Scientist: The target is a RelE/ParE family toxin of a type II toxin-antitoxin system from Lactobacillaceae: MVNINKELIQKELNKLKQKDNKEYQQIERLIFALSLRGRDLNRPQAASLRDDIYELRPKKHRVLYTFLGDDVVLLSICIKSGSKVSSKDFELALKRKKNILF

The starting binder is this nanobody: QVQLQESGGGLVQAGDSLRLSCAASGRGASTYFMGWFRQAPGKEREFVAASYWGTDYADSVKGRFTISRNNAKNTVYLQMNSLKPEDTAVYYCVAFKFSLSFGSPYVRPEGYWGQGTQVTVSS

How does it sit?

Colleague: All structures and outcomes here are computed, so experiments could tell a different story. With each chain numbered sequentially, the binder's F33, Y52, W53, F96 and F98 gather around F32 on a target helix, and its D56 forms a salt bridge with target R37. In CDR3, P105 and V107 make backbone hydrogen bonds with the target's K6 and I4. This is our first template, the running best on which each change is made.

Scientist: What does W53Y/D56H do in CDR2?

Colleague: Predicted affinity is much lower. W53 lay against target R29 and F32, and D56 paired with R37, but the variant cannot be placed reliably. Losing the salt bridge may matter, though the changes aren't separated.

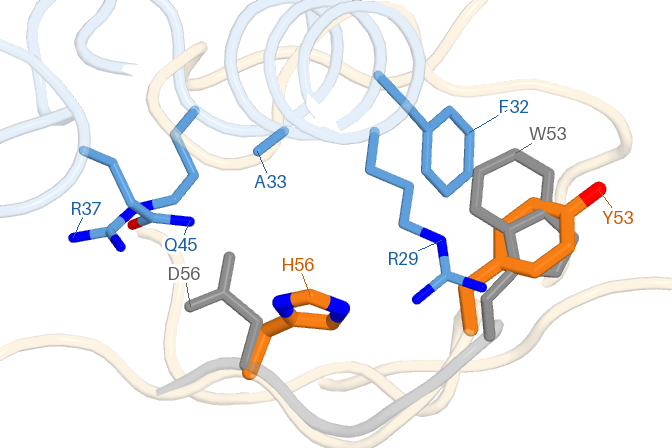
W53Y/D56H laid onto the earlier pose near target R29, F32 and R37, with old side chains gray, new ones orange and target residues blue. In every panel, a dashed line is a polar contact in that particular model; the text follows the consensus of the predictions, so the two can differ.

Scientist: And F98L, in CDR3?

Colleague: Predicted affinity is about the same, so the template stays. Leucine touches target F32 as phenylalanine did, suggesting that this contact needs no aromatic ring.

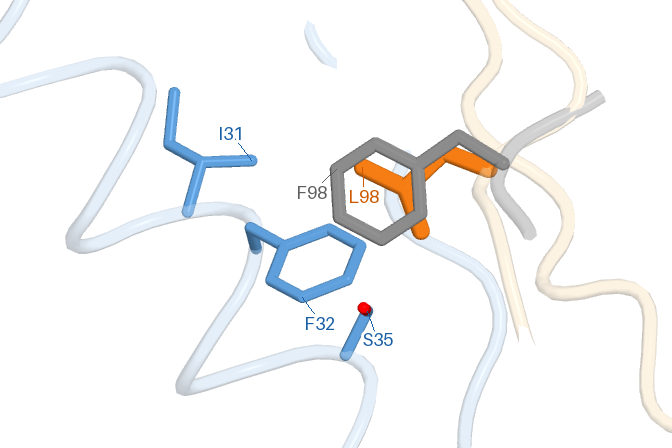
F98L beside target I31, F32 and S35.

Scientist: What about L100G, in the same loop?

Colleague: Predicted affinity is much higher, and this becomes the template. Neither residue has a lasting target contact, but framework F37 and F47 now reach target L36, and F47 reaches D40, while P105 and V107 lose some packing. Glycine's flexibility may let the loop settle more favorably.

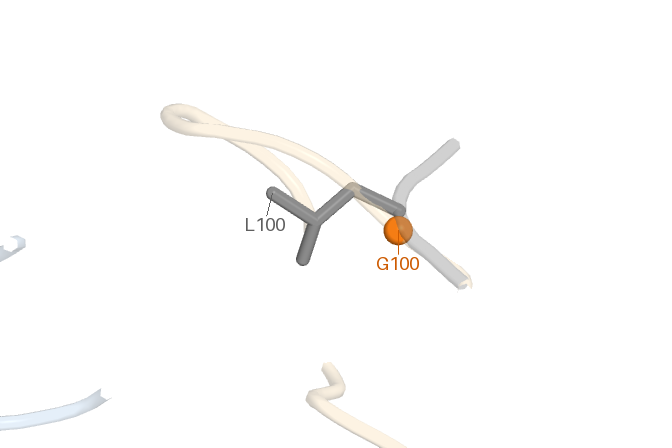
L100G, with no target residue close enough to draw.

Scientist: How does F102V fare?

Colleague: It lowers predicted affinity. In the template, CDR3's F102 rests against target Y24, Q25, E28 and F32. Valine keeps none of this, probably being too short to span that helix face.

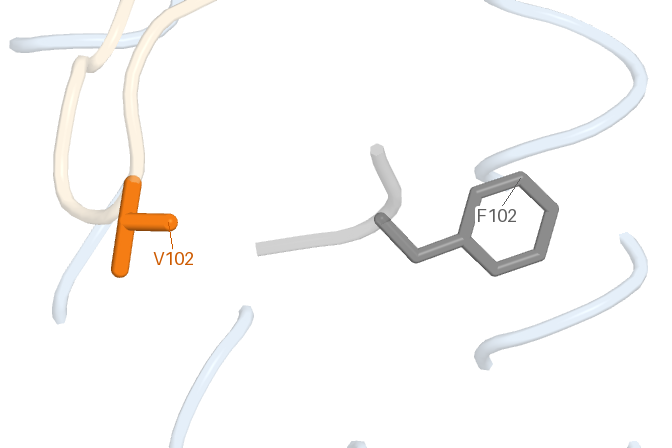
F102V, with the old binder laid onto the new pose.

Scientist: What happens with G100F?

Colleague: Predicted affinity drops sharply. Position 100 still has no stable partner, and the framework contacts with target L36 and D40 disappear. With both leucine and phenylalanine trailing glycine, bulk here seems to hinder how the binder sits.

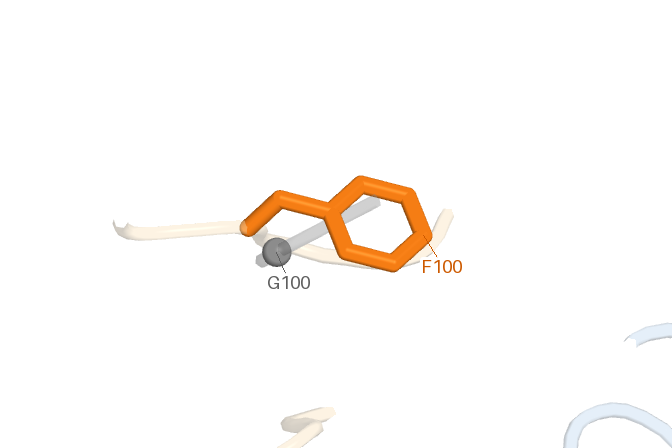
G100F, with no target residue in drawing range.

Scientist: And P105Y?

Colleague: Predicted affinity holds level. Tyrosine keeps the backbone bond to target K6 and adds packing against E7 and Q10, without evident benefit. Proline stays.

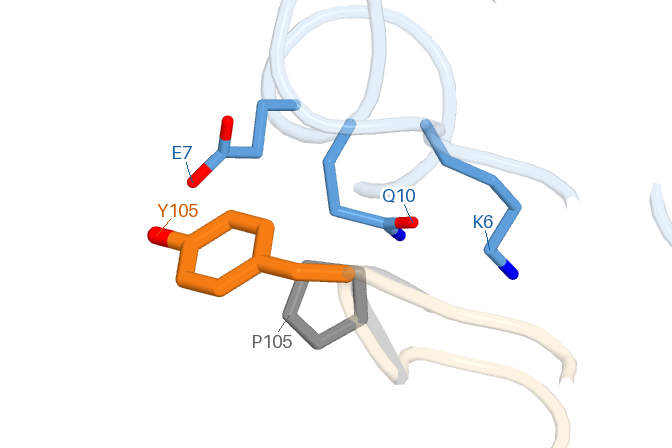
P105Y beside target K6, E7 and Q10.

Scientist: What comes of Y57N/F102D?

Colleague: Lower predicted affinity. CDR2 position 57 only grazes target R37 either way. Aspartate gives up F102's helix packing, and neighboring G103 loses its hydrogen bond to target Y24. A negative charge may also be unwelcome near target E28, though Y57N could contribute.

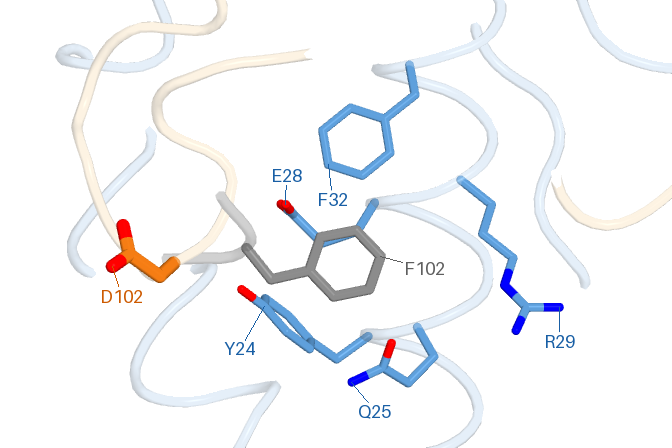
F102D near target Y24, Q25, E28 and F32.

Scientist: What about S101P?

Colleague: Predicted affinity goes down. Serine brushed target K6 and F32, whereas proline has no persistent contact, and binder F47 leaves target D40. Proline may restrict a stretch of CDR3 that needs to bend.

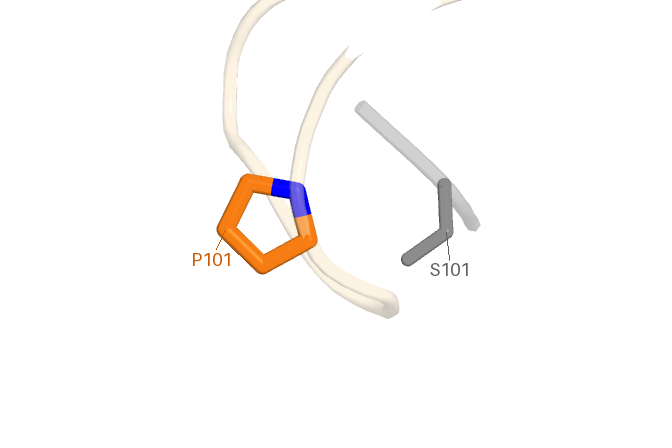
S101P, with the old binder laid onto the new pose.

Scientist: And the step D56F/F102Y?

Colleague: Predicted affinity is far lower, with no dependable pose to inspect. Phenylalanine cannot replace D56's salt bridge to target R37, and tyrosine adds a hydroxyl to the ring that lay along the target helix. Either could be responsible.

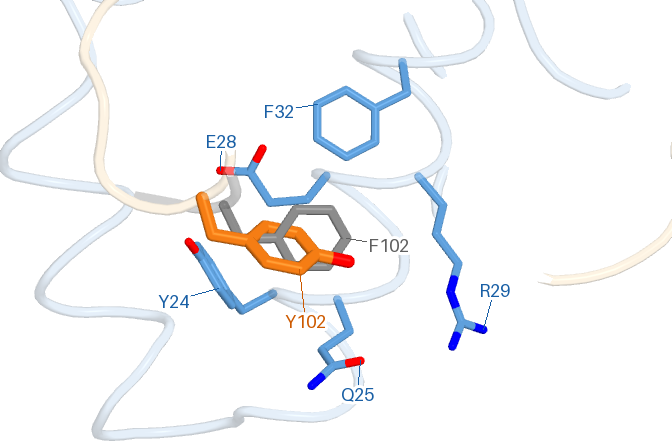
F102Y with target Y24, Q25, E28 and F32.

Scientist: How about V94A/S101D?

Colleague: The pair has lower predicted affinity. At the base of CDR3, alanine loses valine's contact with target M1, while aspartate loses serine's light touch on K6 and F32. Binder F102 gains a hydrogen bond to target K6, but G103 loses its bond to Y24. The cost can't be assigned to either change alone.

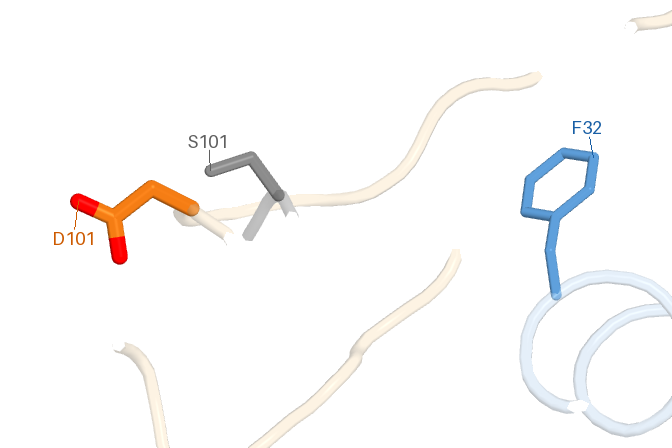
S101D near target F32.

Scientist: What does F98V do?

Colleague: It leaves predicted affinity essentially unchanged and isn't kept. Valine still meets target F32, and although it loses S35, binder P109 picks that up. Smaller hydrophobic side chains apparently suffice here.

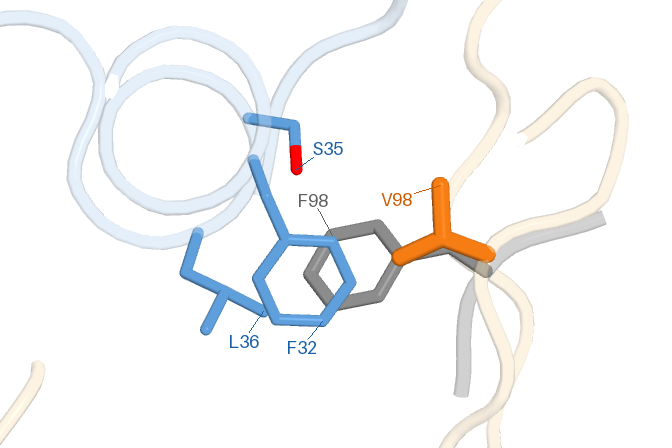
F98V beside target F32, S35 and L36.

Scientist: And S104H?

Colleague: There is no real shift in predicted affinity, so serine stays. Both residues make a backbone hydrogen bond with target K6, which may explain why the side chain matters little.

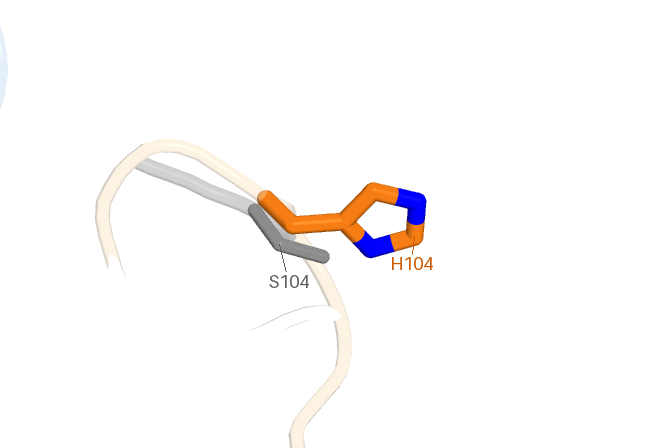
S104H, with no target residue near enough to show.

Scientist: What about V107F?

Colleague: Predicted affinity is lower. Phenylalanine retains the backbone bond to target I4 and the packing against I4 and F32, even adding S35. However, binder F47 loses target D40 and G103 loses Y24, so the larger ring may nudge other parts out of place.

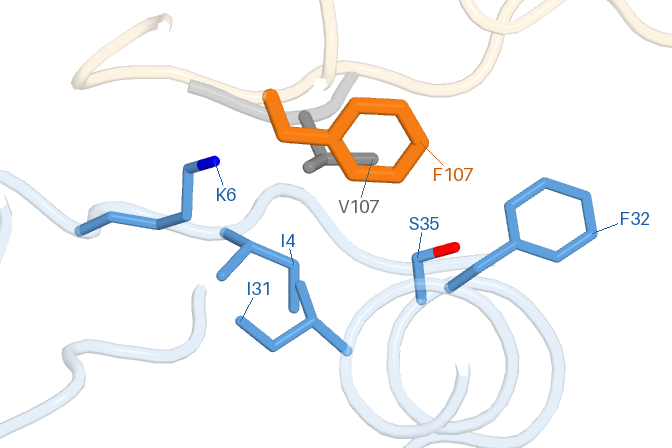
V107F among target I4, K6, F32 and S35.

Scientist: How does F102M/P105W turn out?

Colleague: Predicted affinity falls steeply. Methionine hydrogen-bonds to target K6 but keeps only E28 from F102's packing partners. Tryptophan holds the K6 backbone bond and adds target N5 and Q10, while binder Y106 trades E7 for N3 and I4. Weaker helix packing and a rearranged loop could both contribute.

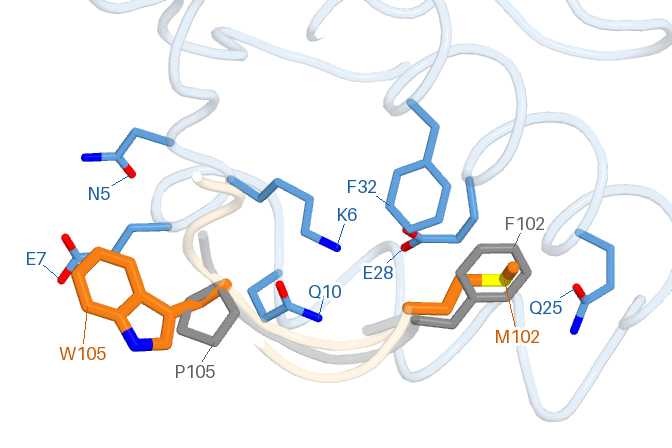
F102M/P105W with target N5, K6, Q10, E28 and F32.

Scientist: And T31D/G111A?

Colleague: Predicted affinity is higher, and both changes enter the template. CDR1 position 31 has no settled contact before or after. In CDR3, alanine reaches target M1, which glycine did not. Binder F37 also meets M1, and F102 gains a backbone hydrogen bond to target Y24. The added methyl is a plausible cause, but isn't isolated.

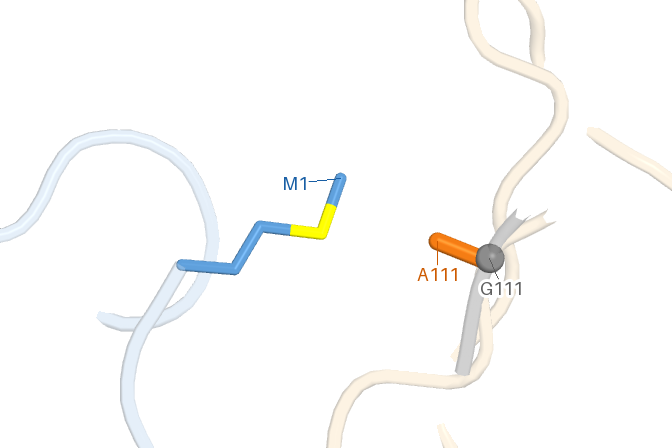
G111A beside target M1.

Scientist: What follows from T55P/A111G?

Colleague: A decline in predicted affinity. Binder positions 111, 37 and 94 all lose target M1, while CDR2 position 55 has no regular partner in either form. That fits a useful role for alanine, although proline could carry its own cost.

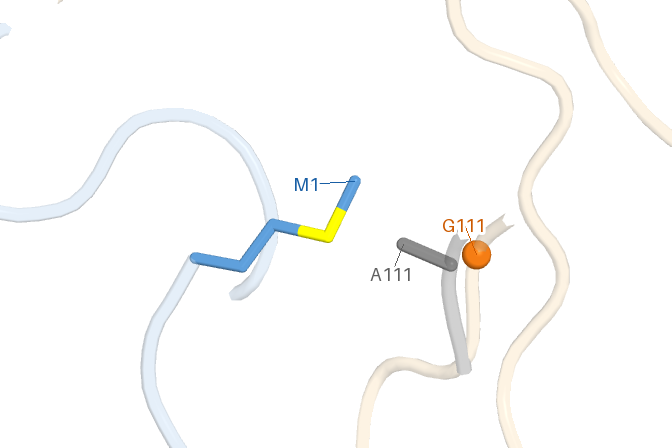
A111G beside target M1.

Scientist: What about W53I?

Colleague: Predicted affinity is comparable, and the template keeps tryptophan. Isoleucine contacts the same target R29 and F32, so the large ring seems dispensable. This hints that D56H drove the earlier W53Y/D56H result, without clearing tyrosine.

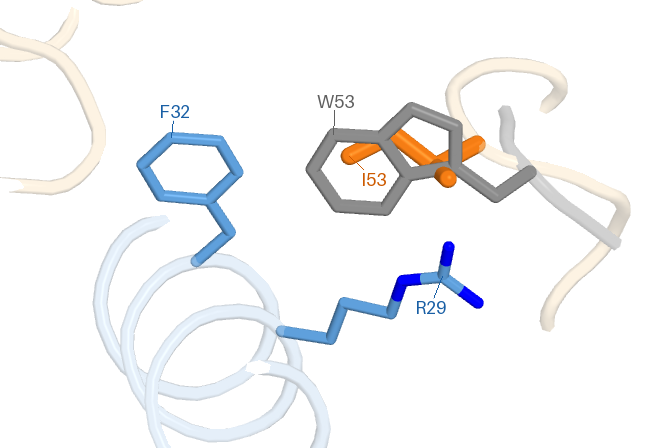
W53I beside target R29 and F32.

Scientist: And S101G?

Colleague: It raises predicted affinity and is carried forward. Serine only skimmed target K6, whereas glycine makes a backbone hydrogen bond with it. Binder F37 and V94 lose target M1, and Y57 loses a bond to R37, yet the trade appears favorable. Glycine may allow a backbone shape that is harder for serine, proline or aspartate.

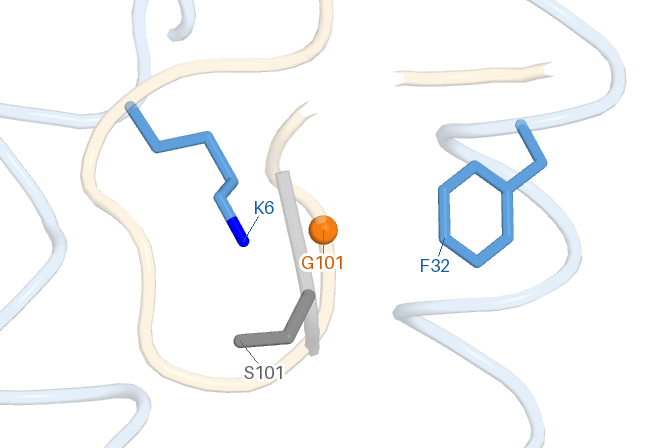
S101G near target K6 and F32.

Scientist: What does Y106F do?

Colleague: Predicted affinity hardly moves, so tyrosine remains. The ring still lies against target N5 and E7, and the lost hydrogen bond to E7 seems to contribute little.

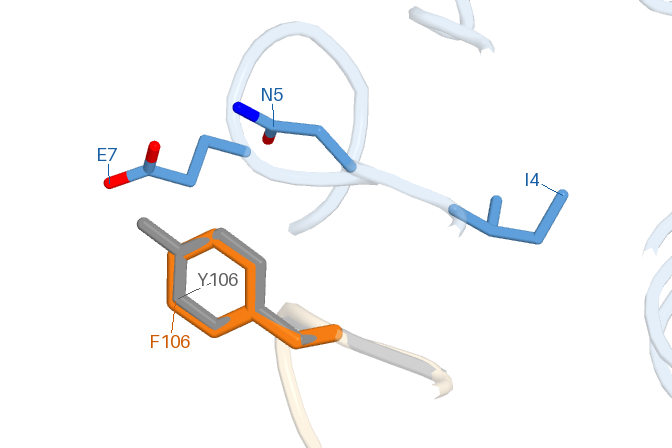
Y106F beside target I4, N5 and E7.

Scientist: Which design is best overall?

Colleague: The one carrying T31D/L100G/S101G/G111A, with much higher predicted affinity than the start and a confidently modelled interface: QVQLQESGGGLVQAGDSLRLSCAASGRGASDYFMGWFRQAPGKEREFVAASYWGTDYADSVKGRFTISRNNAKNTVYLQMNSLKPEDTAVYYCVAFKFSGGFGSPYVRPEAYWGQGTQVTVSS

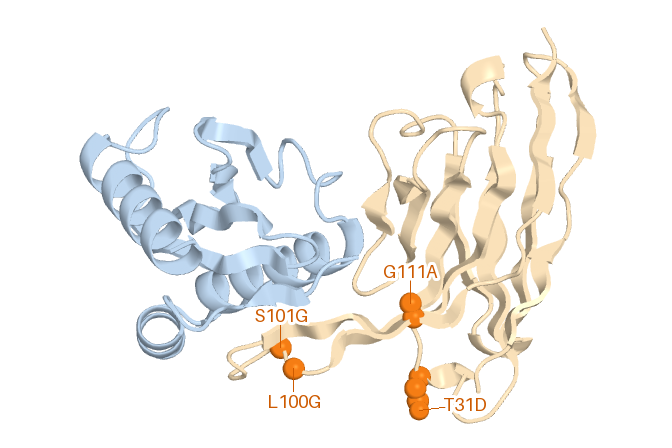
The final complex, with the target pale blue, the binder pale orange and side chains that differ from the start as orange spheres.

Scientist: So what does this target want from a binder?

Colleague: The predictions favor glycines at binder positions 100 and 101, followed by a phenylalanine at 102 lying across target Y24, Q25, E28 and F32. They favor CDR3 backbone bonds to target I4, K6 and Y24, with compact valine at 107. Aspartate at 56 facing target R37 and alanine at 111 against M1 also look useful, though that evidence comes from paired changes. Binder F37, F47, Y52 and F96 supply a hydrophobic surface for target L36.

Binder positions 53 and 98 accept smaller hydrophobic residues, and 104, 105 and 106 tolerate the single changes tried. The predictions argue against bulk at 100 or 107, proline at 101, and giving up the ring at 102 or, probably, the negative charge at 56.